# Minibinder mutations against a HicB family antitoxin

The target is a toxin-antitoxin system HicB family antitoxin from Gammaproteobacteria, possibly a single domain of it.

Target sequence: MINILKVDGYSAVVNYDPDIDMFRGEFTDLNGSADFYATTIDDLKKEAKISLDTFLTVCKERNIEPIKTYSGRFNTRIPSELHKKLVLIATVQGKSINDFVKQAIEKEIIEAEIT

Starting binder: MKKEELEEFVEELKELFSEILKSDFENRFALLTKMQRFFFKFIYQYLDKETRDKLKIKFYKLIMKLSFINYFSDDKEELVKEFENFIEELEKEF

A model of the two together, with the target as the first chain:
């Protein structure tokens, strides 16, 4: 199960930090750091708004785009035996490596969002 | 709170700040997280809500500017001054 908090259209991941006995949130689609901390969930929602608003203000003052953009391109490194199996199975299924990987990623993301 | 606890806290913040200024992009977010965890643990332990709220905004702005340090290479001197001012303000609350 993923703990996601939405604030003004932005998404933050929330986790409990047992070492300091606090909740911690971090926004996932910002060009910088706007983490926030609190001891209760109700306060955490308030802190998320404060952190986000402060971040957007700093971005405006410094003429920085606040939102990350993603090209959809990335590089990865996998074990050579896994790579060999990927090529074989994609070929058997009549799929490009890109299509196979895209579908595997979609499946993992859907399963993480359901659980 | 003991004077020694405050001195240790301030020294650790200064050390983390120095490390962040020298950091590359890959290590910076881990250091920023460490600094934030350390700061928030300390102020929630020792300061009331009104004082925490005052300091948090200034701390947020400092952290956010530190996260942009590679965008603006001439910001480091200004960030050092801003951090030093923040430390002075922080120490006044104890």
């Amino acid at each position: 199960m993923i703990n996601i908090l939405k604030v003004d259209g932005y998404s933050a991941v929330v986790n409990y930090d047992p070492d300091i006995d606090m909740f911690r949130g971090e926004f996932t689609d910002l060009n910088g750091s706007a983490d926030f901390y609190a001891t209760t969930i109700d306060d955490l929602k308030k802190e998320a708004k404060i952190s986000l608003d402060t971040f957007l203000t700093v971005c405006k003052e410094r003429n920085i785009e606040p939102i990350k953009t993603y090209s959809g391109r990335f590089n990865t490194r996998i074990p050579s035996e896994l790579h060999k199996k990927l090529v074989l199975i994609a070929t058997v299924q009549g799929k490009s490596i890109n299509d196979f990987v895209k579908q595997a990623i979609e499946k993992e993301i859907i399963e993480a969002e359901i659980t | 709170m003991k004077k020694e606890e405050l001195e240790e806290f301030v020294e650790e913040l200064k050390e983390l700040f120095s490390e962040i200024l020298k950091s590359d992009f890959e290590n910076r977010f881990a250091l920023l997280t460490k600094m934030q965890r350390f700061f928030f643990k300390f102020i929630y332990q020792y300061l009331d809500k009104e004082t925490r709220d005052k300091l948090k905004i200034k701390f947020y702005k400092l952290i956010m500017k530190l996260s942009f340090i590679n965008y603006f290479s001439d910001d480091k001197e200004e960030l050092v001054k801003e951090f030093e001012n923040f430390i002075e303000e922080l120490e006044k609350e104890f």

Every structure and outcome here is a computed prediction, with no laboratory measurement behind it.

## K to N at position 56, F to I at 68, F to A at 72

In the starting binder, the first template, K56 forms a salt bridge with target E47. F68 lies against target F55, V58, C59 and I64, and F72 against target R62 and I64.

Computed binding holds steady, and the template stays. N56 only grazes E47, I68 rests on R62 and I64, and A72 loses contact. Binder D74 replaces D75 as R62's salt bridge partner, perhaps offsetting some losses.

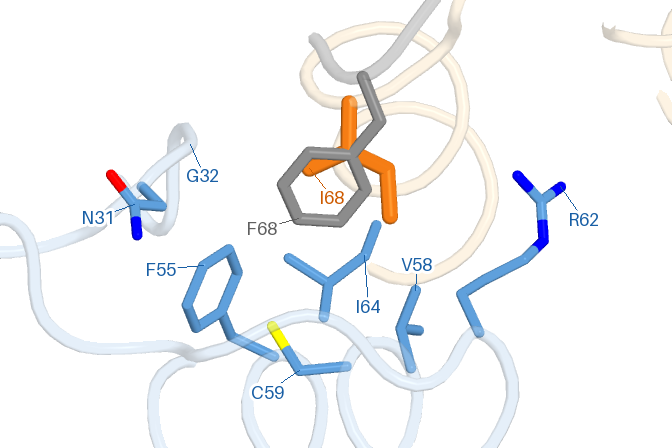
F to I at position 68 near target F55, R62 and I64, with the old side chain gray, the new one orange and target residues blue. Dashes in these pictures mark polar contacts in a single prediction; only those that persist from model to model count as bonds in the text.

## F to N at position 40, F to Y at 72

Binder F40 covers target M22 and Y37, while F72 leans on target R62 and I64.

Computed binding goes up, making this mutant the template. Both positions keep their partners, and Y72 adds a hydrogen bond to R62's backbone. Binder Y44 also gains one to target Y37's backbone. These bonds may explain the gain, though neither mutation is tested alone.

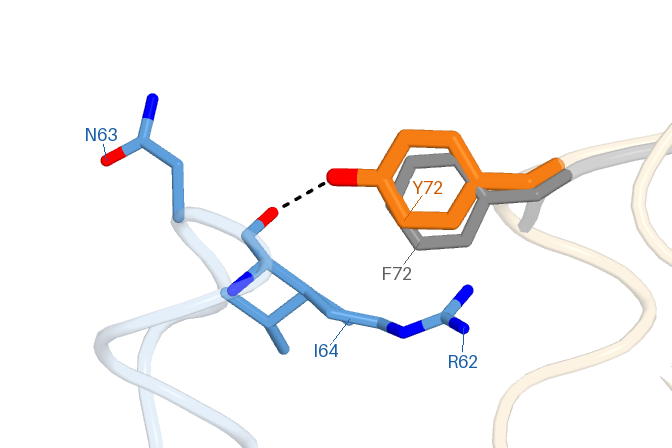
F to Y at position 72, beside target R62 and I64.

## Y to R at position 60, K to R at 61

Binder Y60 hydrogen bonds to target E47 and touches I50 and S51. K61 lies along target T54 and V58.

Computed binding rises, and both mutations carry forward. R60 forms a salt bridge with target E47, and R61 with target E61. Long, positive side chains plausibly suit this helix, which has an acid at either end of the contact.

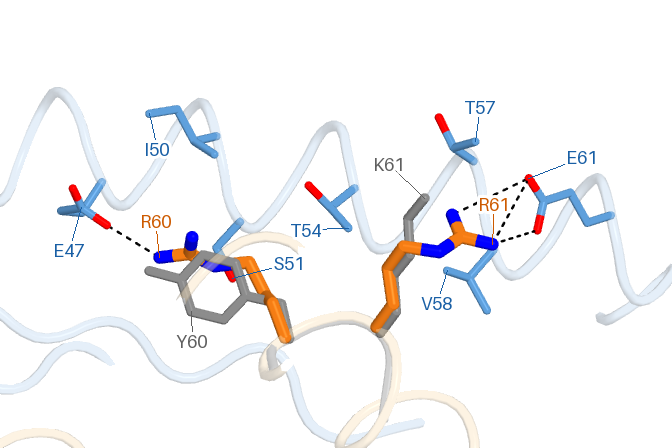
Y to R at position 60 and K to R at 61, facing target E47, S51, V58 and E61.

## Q to S at position 36, N to R at 40, M to Q at 64

Binder Q36 contacts target S33 and D35, N40 touches target M22 and Y37, and M64 sits among target A34, T54, F55 and V58.

Computed binding goes down sharply, so the template is kept. S36 hydrogen bonds to D35, and Q64 to the backbone of S51 and F55. R40 loses M22, and binder Y44 loses its backbone bond. Arginine may be too bulky there, but this mutant alone cannot assign blame.

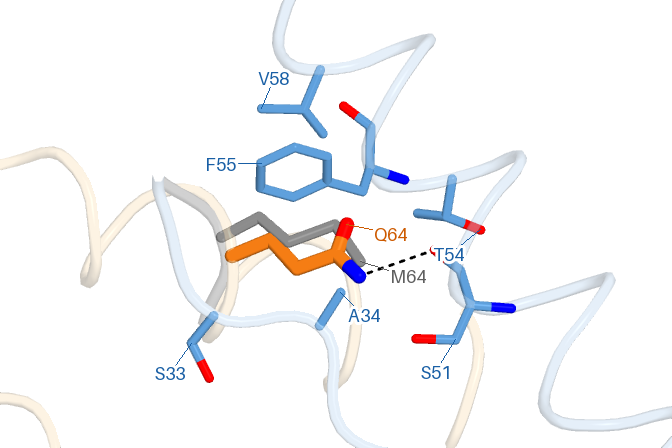
M to Q at position 64, among target S51, T54 and F55.

## T to E at position 33, F to I at 68

Binder T33 skims target R24, D35 and Y37. F68 meets target F55, C59 and I64.

The template stays, as computed binding is about the same. E33 gains a salt bridge with R24, and I68 touches F55 and R62. Lost hydrogen bonds from binder Q36 and Y44 may cancel the new charge pair.

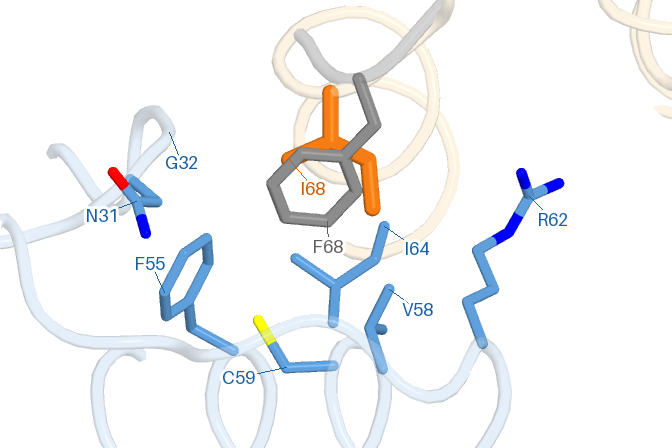
F to I at position 68, near target F55, C59 and R62.

## R to I at position 61, K to R at 65

Binder R61 touches target V58 and pairs with E61. K65 sits near the similarly charged target R62.

Computed binding is unmoved, and neither mutation is kept. I61 retains V58 without the salt bridge, while R65 meets R62 with the charge conflict unresolved. The E61 pairing appears dispensable in this combination.

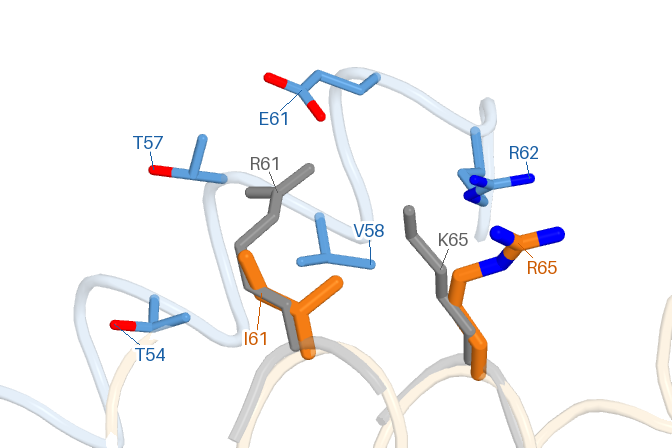
R to I at position 61 and K to R at 65, opposite target V58, E61 and R62.

## F to V at position 29, Y to Q at 44

Binder F29 rests on target G32 and S33. Y44 touches target M22, A38 and T39 and bonds to Y37's backbone.

With computed binding level, the template remains. V29 has no lasting contact, and Q44 keeps only M22 and T39. Neither ring seems essential, nor does Y44's hydrogen bond.

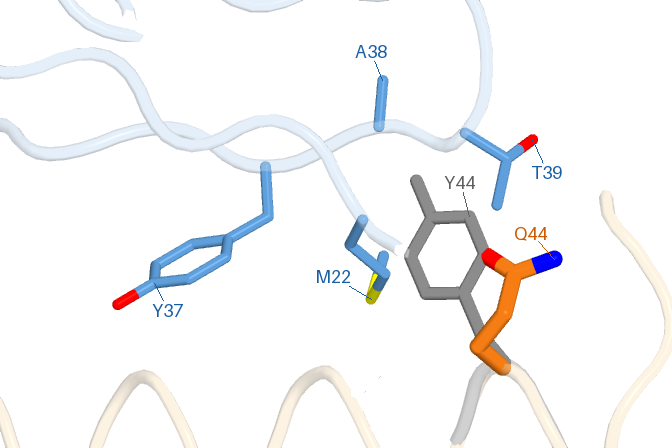
Y to Q at position 44, by target M22, Y37 and T39.

## Q to W at position 36, M to I at 64

Binder Q36 hydrogen bonds to target S33 and touches D35. M64 contacts target A34, T54, F55 and V58.

Computed binding shows no real change, so both mutations are dropped. W36 spreads over D35 and Y37, and the shorter I64 lets go of A34. Binder R60 gains hydrogen bonds while R37 loses its salt bridge to target D19, suggesting an even trade.

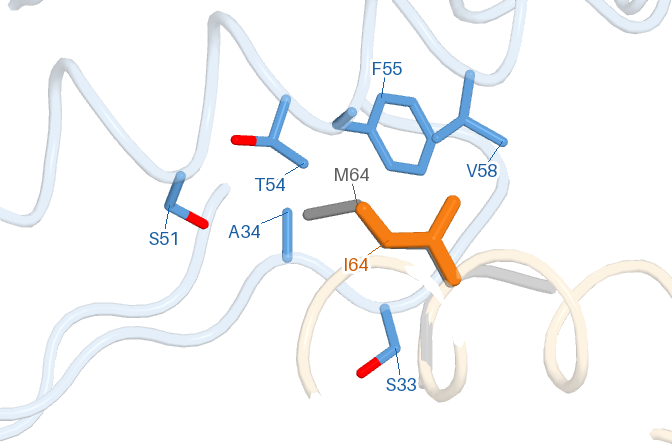
M to I at position 64, against target T54, F55 and V58.

## Q to S at position 36, M to Q at 64, F to I at 68

Binder Q36 meets target S33 and D35, while M64 and F68 share the hydrophobic patch around target F55.

Computed binding goes up, and this mutant becomes the template. S36 hydrogen bonds to D35. Q64 keeps A34, T54 and F55 while bonding to S51's side chain and the backbone of S51 and F55. I68 touches target F55, R62 and I64.

The same S36 and Q64 fared poorly alongside R40 and F68. Either R40 was harmful or Q64 benefits from a smaller neighbour at 68, or both.

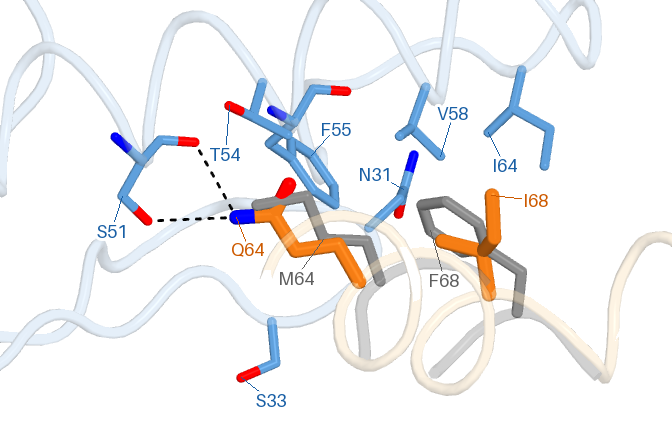
M to Q at position 64 and F to I at 68, around target S51, F55 and I64.

## I to P at position 68, E to D at 78

Binder I68 nestles against target F55, R62 and I64. E78 has no stable contact.

Computed binding falls steeply, and the template stands. Neither new residue holds the target, and binder R60 and K65 lose packing. Proline is the likelier cause, since it gives up the hydrophobic contact and tends to distort a helix.

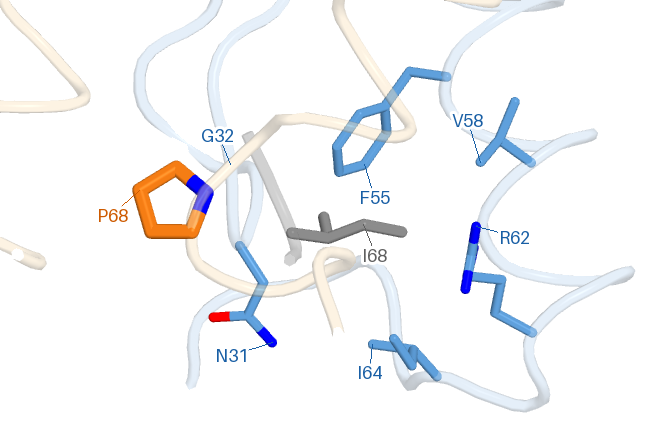
I to P at position 68, near target F55, R62 and I64.

## K to H at position 56, R to Q at 61, D to N at 75

Binder K56, R61 and D75 form salt bridges with target E47, E61 and R62, respectively.

This mutant is set aside because computed binding goes down. None of those bridges survives, although binder Y71 gains a hydrogen bond to R62. Earlier mutants tolerated losing these pairs separately, so the cost may be cumulative.

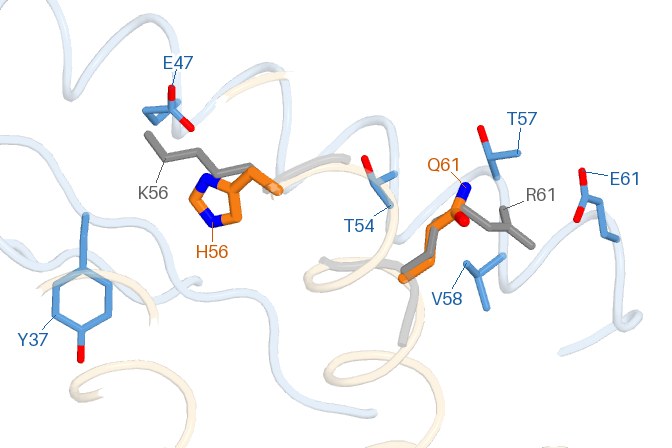
R to Q at position 61 and K to H at 56, facing target E47, T54 and E61.

## D to E at position 24, E to K at 84

Neither binder residue makes steady contact with the target.

Computed binding stays put, as does the template. The replacements also lie off the interface, which probably explains why even a charge reversal is tolerated.

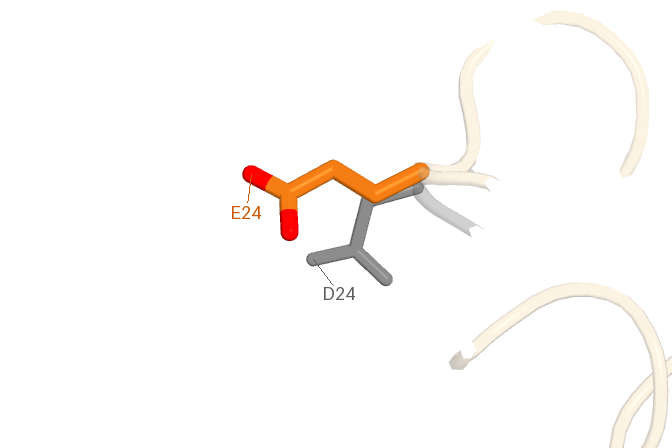
D to E at position 24, with no target residue near enough to draw.

## R to V at position 37, K to Y at 56, S to H at 67

Binder R37 pairs with target D17 and lies on I20 and Y37. K56 pairs with target E47. S67 fits against target G32 and S33, bonding to the latter's backbone.

Computed binding drops heavily, and the template is retained. The model cannot place this mutant with confidence, so its contacts are unknown. Lost charge pairs or crowding by histidine could be responsible.

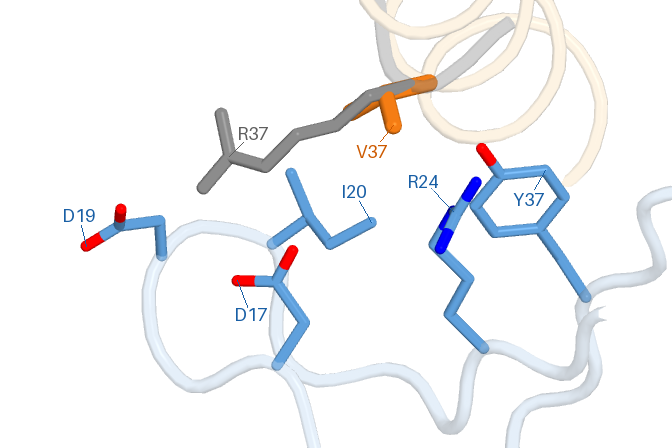
R to V at position 37, near target D17, I20 and Y37.

## Q to M at position 64, E to Q at 78

Binder Q64 hydrogen bonds to target S51 and F55, while E78 is off the interface.

Computed binding is essentially unchanged, leaving the template in place. M64 touches A34, S51, T54 and F55, and Q78 makes no steady contact. Methionine's packing apparently substitutes for glutamine's bonds, so Q64 alone is unlikely to explain the earlier gain.

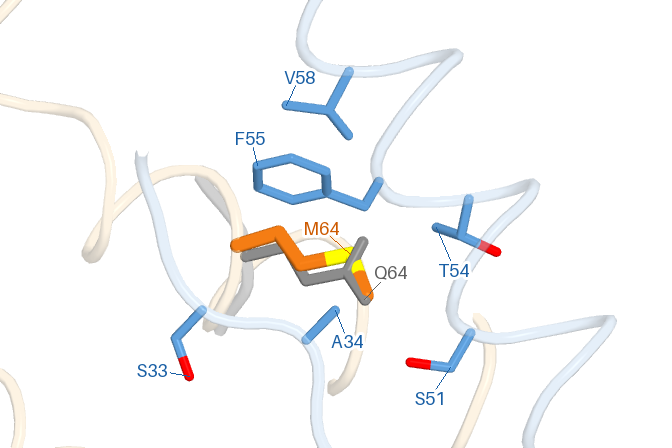
Q to M at position 64, among target A34, S51, T54 and F55.

## F to A at position 29, E to L at 78

Binder F29 touches target S33, and E78 has no regular partner.

Again computed binding is level and the template stays. Neither replacement engages the target, further suggesting that F29 contributes little.

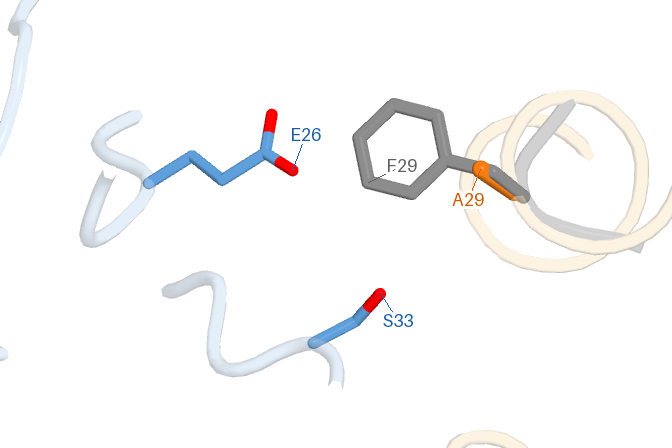
F to A at position 29, near target E26 and S33.

## F to Q at position 29, D to E at 75

Binder F29 rests on target S33, and D75 pairs with target R62.

Computed binding neither rises nor falls, so nothing carries forward. Q29 hydrogen bonds to E26 and S33, and E75 preserves the salt bridge. Bonds at this probably exposed edge may gain little over bonds to water.

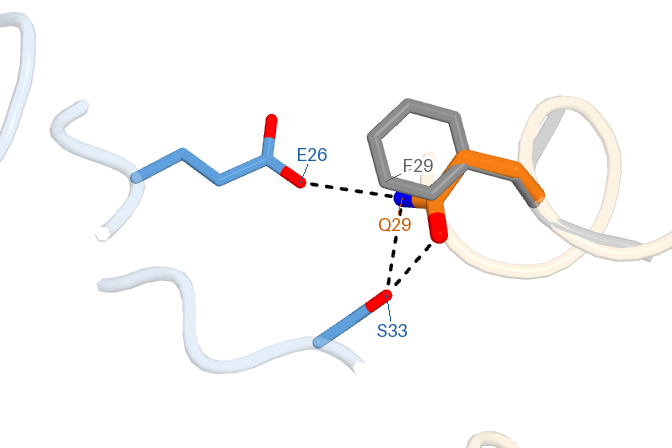
F to Q at position 29, beside target E26 and S33.

## R to M at position 37, N to H at 40, K to G at 65

Binder R37 pairs with target D17 and touches I20 and Y37. N40 also touches Y37, and K65 lies on target V58.

Computed binding goes down, and the template is unchanged. M37 keeps I20 and Y37 but loses the salt bridge, H40 stays on Y37, and G65 hardly reaches V58. Binder Y44's backbone bond also disappears. The missing charge and glycine's weak helix preference are both plausible causes.

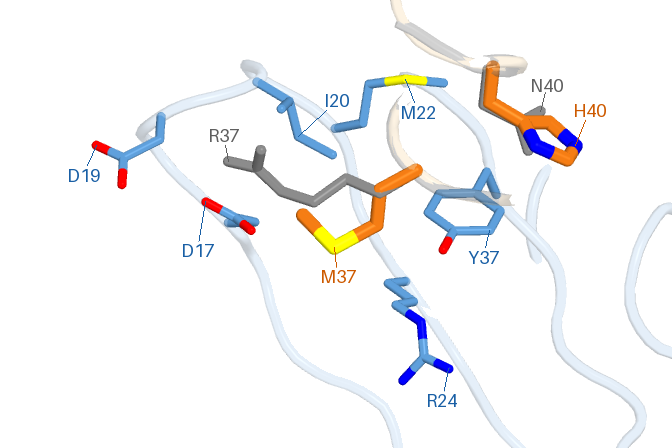
R to M at position 37 and N to H at 40, near target D17, I20 and Y37.

## What the target wants from a binder

The best design combines S36, N40, R60, R61, Q64, I68 and Y72. Its computed binding is far above the start's, with a confidently predicted interface.

Final binder: MKKEELEEFVEELKELFSEILKSDFENRFALLTKMSRFFNKFIYQYLDKETRDKLKIKFRRLIQKLSIINYYSDDKEELVKEFENFIEELEKEF

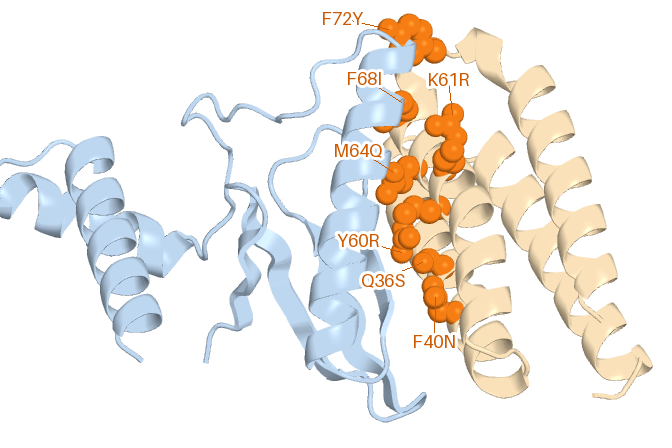
The final complex, with the target pale blue, the binder pale orange and the mutated side chains as orange spheres.

The predictions favor a binder whose second helix covers the target's strands and whose third follows the target helix from E47 to R62. Around target F55, they favor glutamine or methionine at binder position 64 and a hydrophobic side chain such as isoleucine at 68.

They also favor complementary charges: positive residues at binder 56 and 60 for target E47, at 61 for E61 and at 37 for D17, plus an acid at 75 for R62. Both mutants lacking R37 lose computed binding, though each carries other mutations. Compact polar residues at 36, 40 and 67 and tyrosine at 72 complete the favored interface, while 29 and 44 appear tolerant.

The predictions argue against proline at 68 and against removing several salt bridges together. Less certainly, they disfavor bulky residues at 40 or 67 and glycine at 65.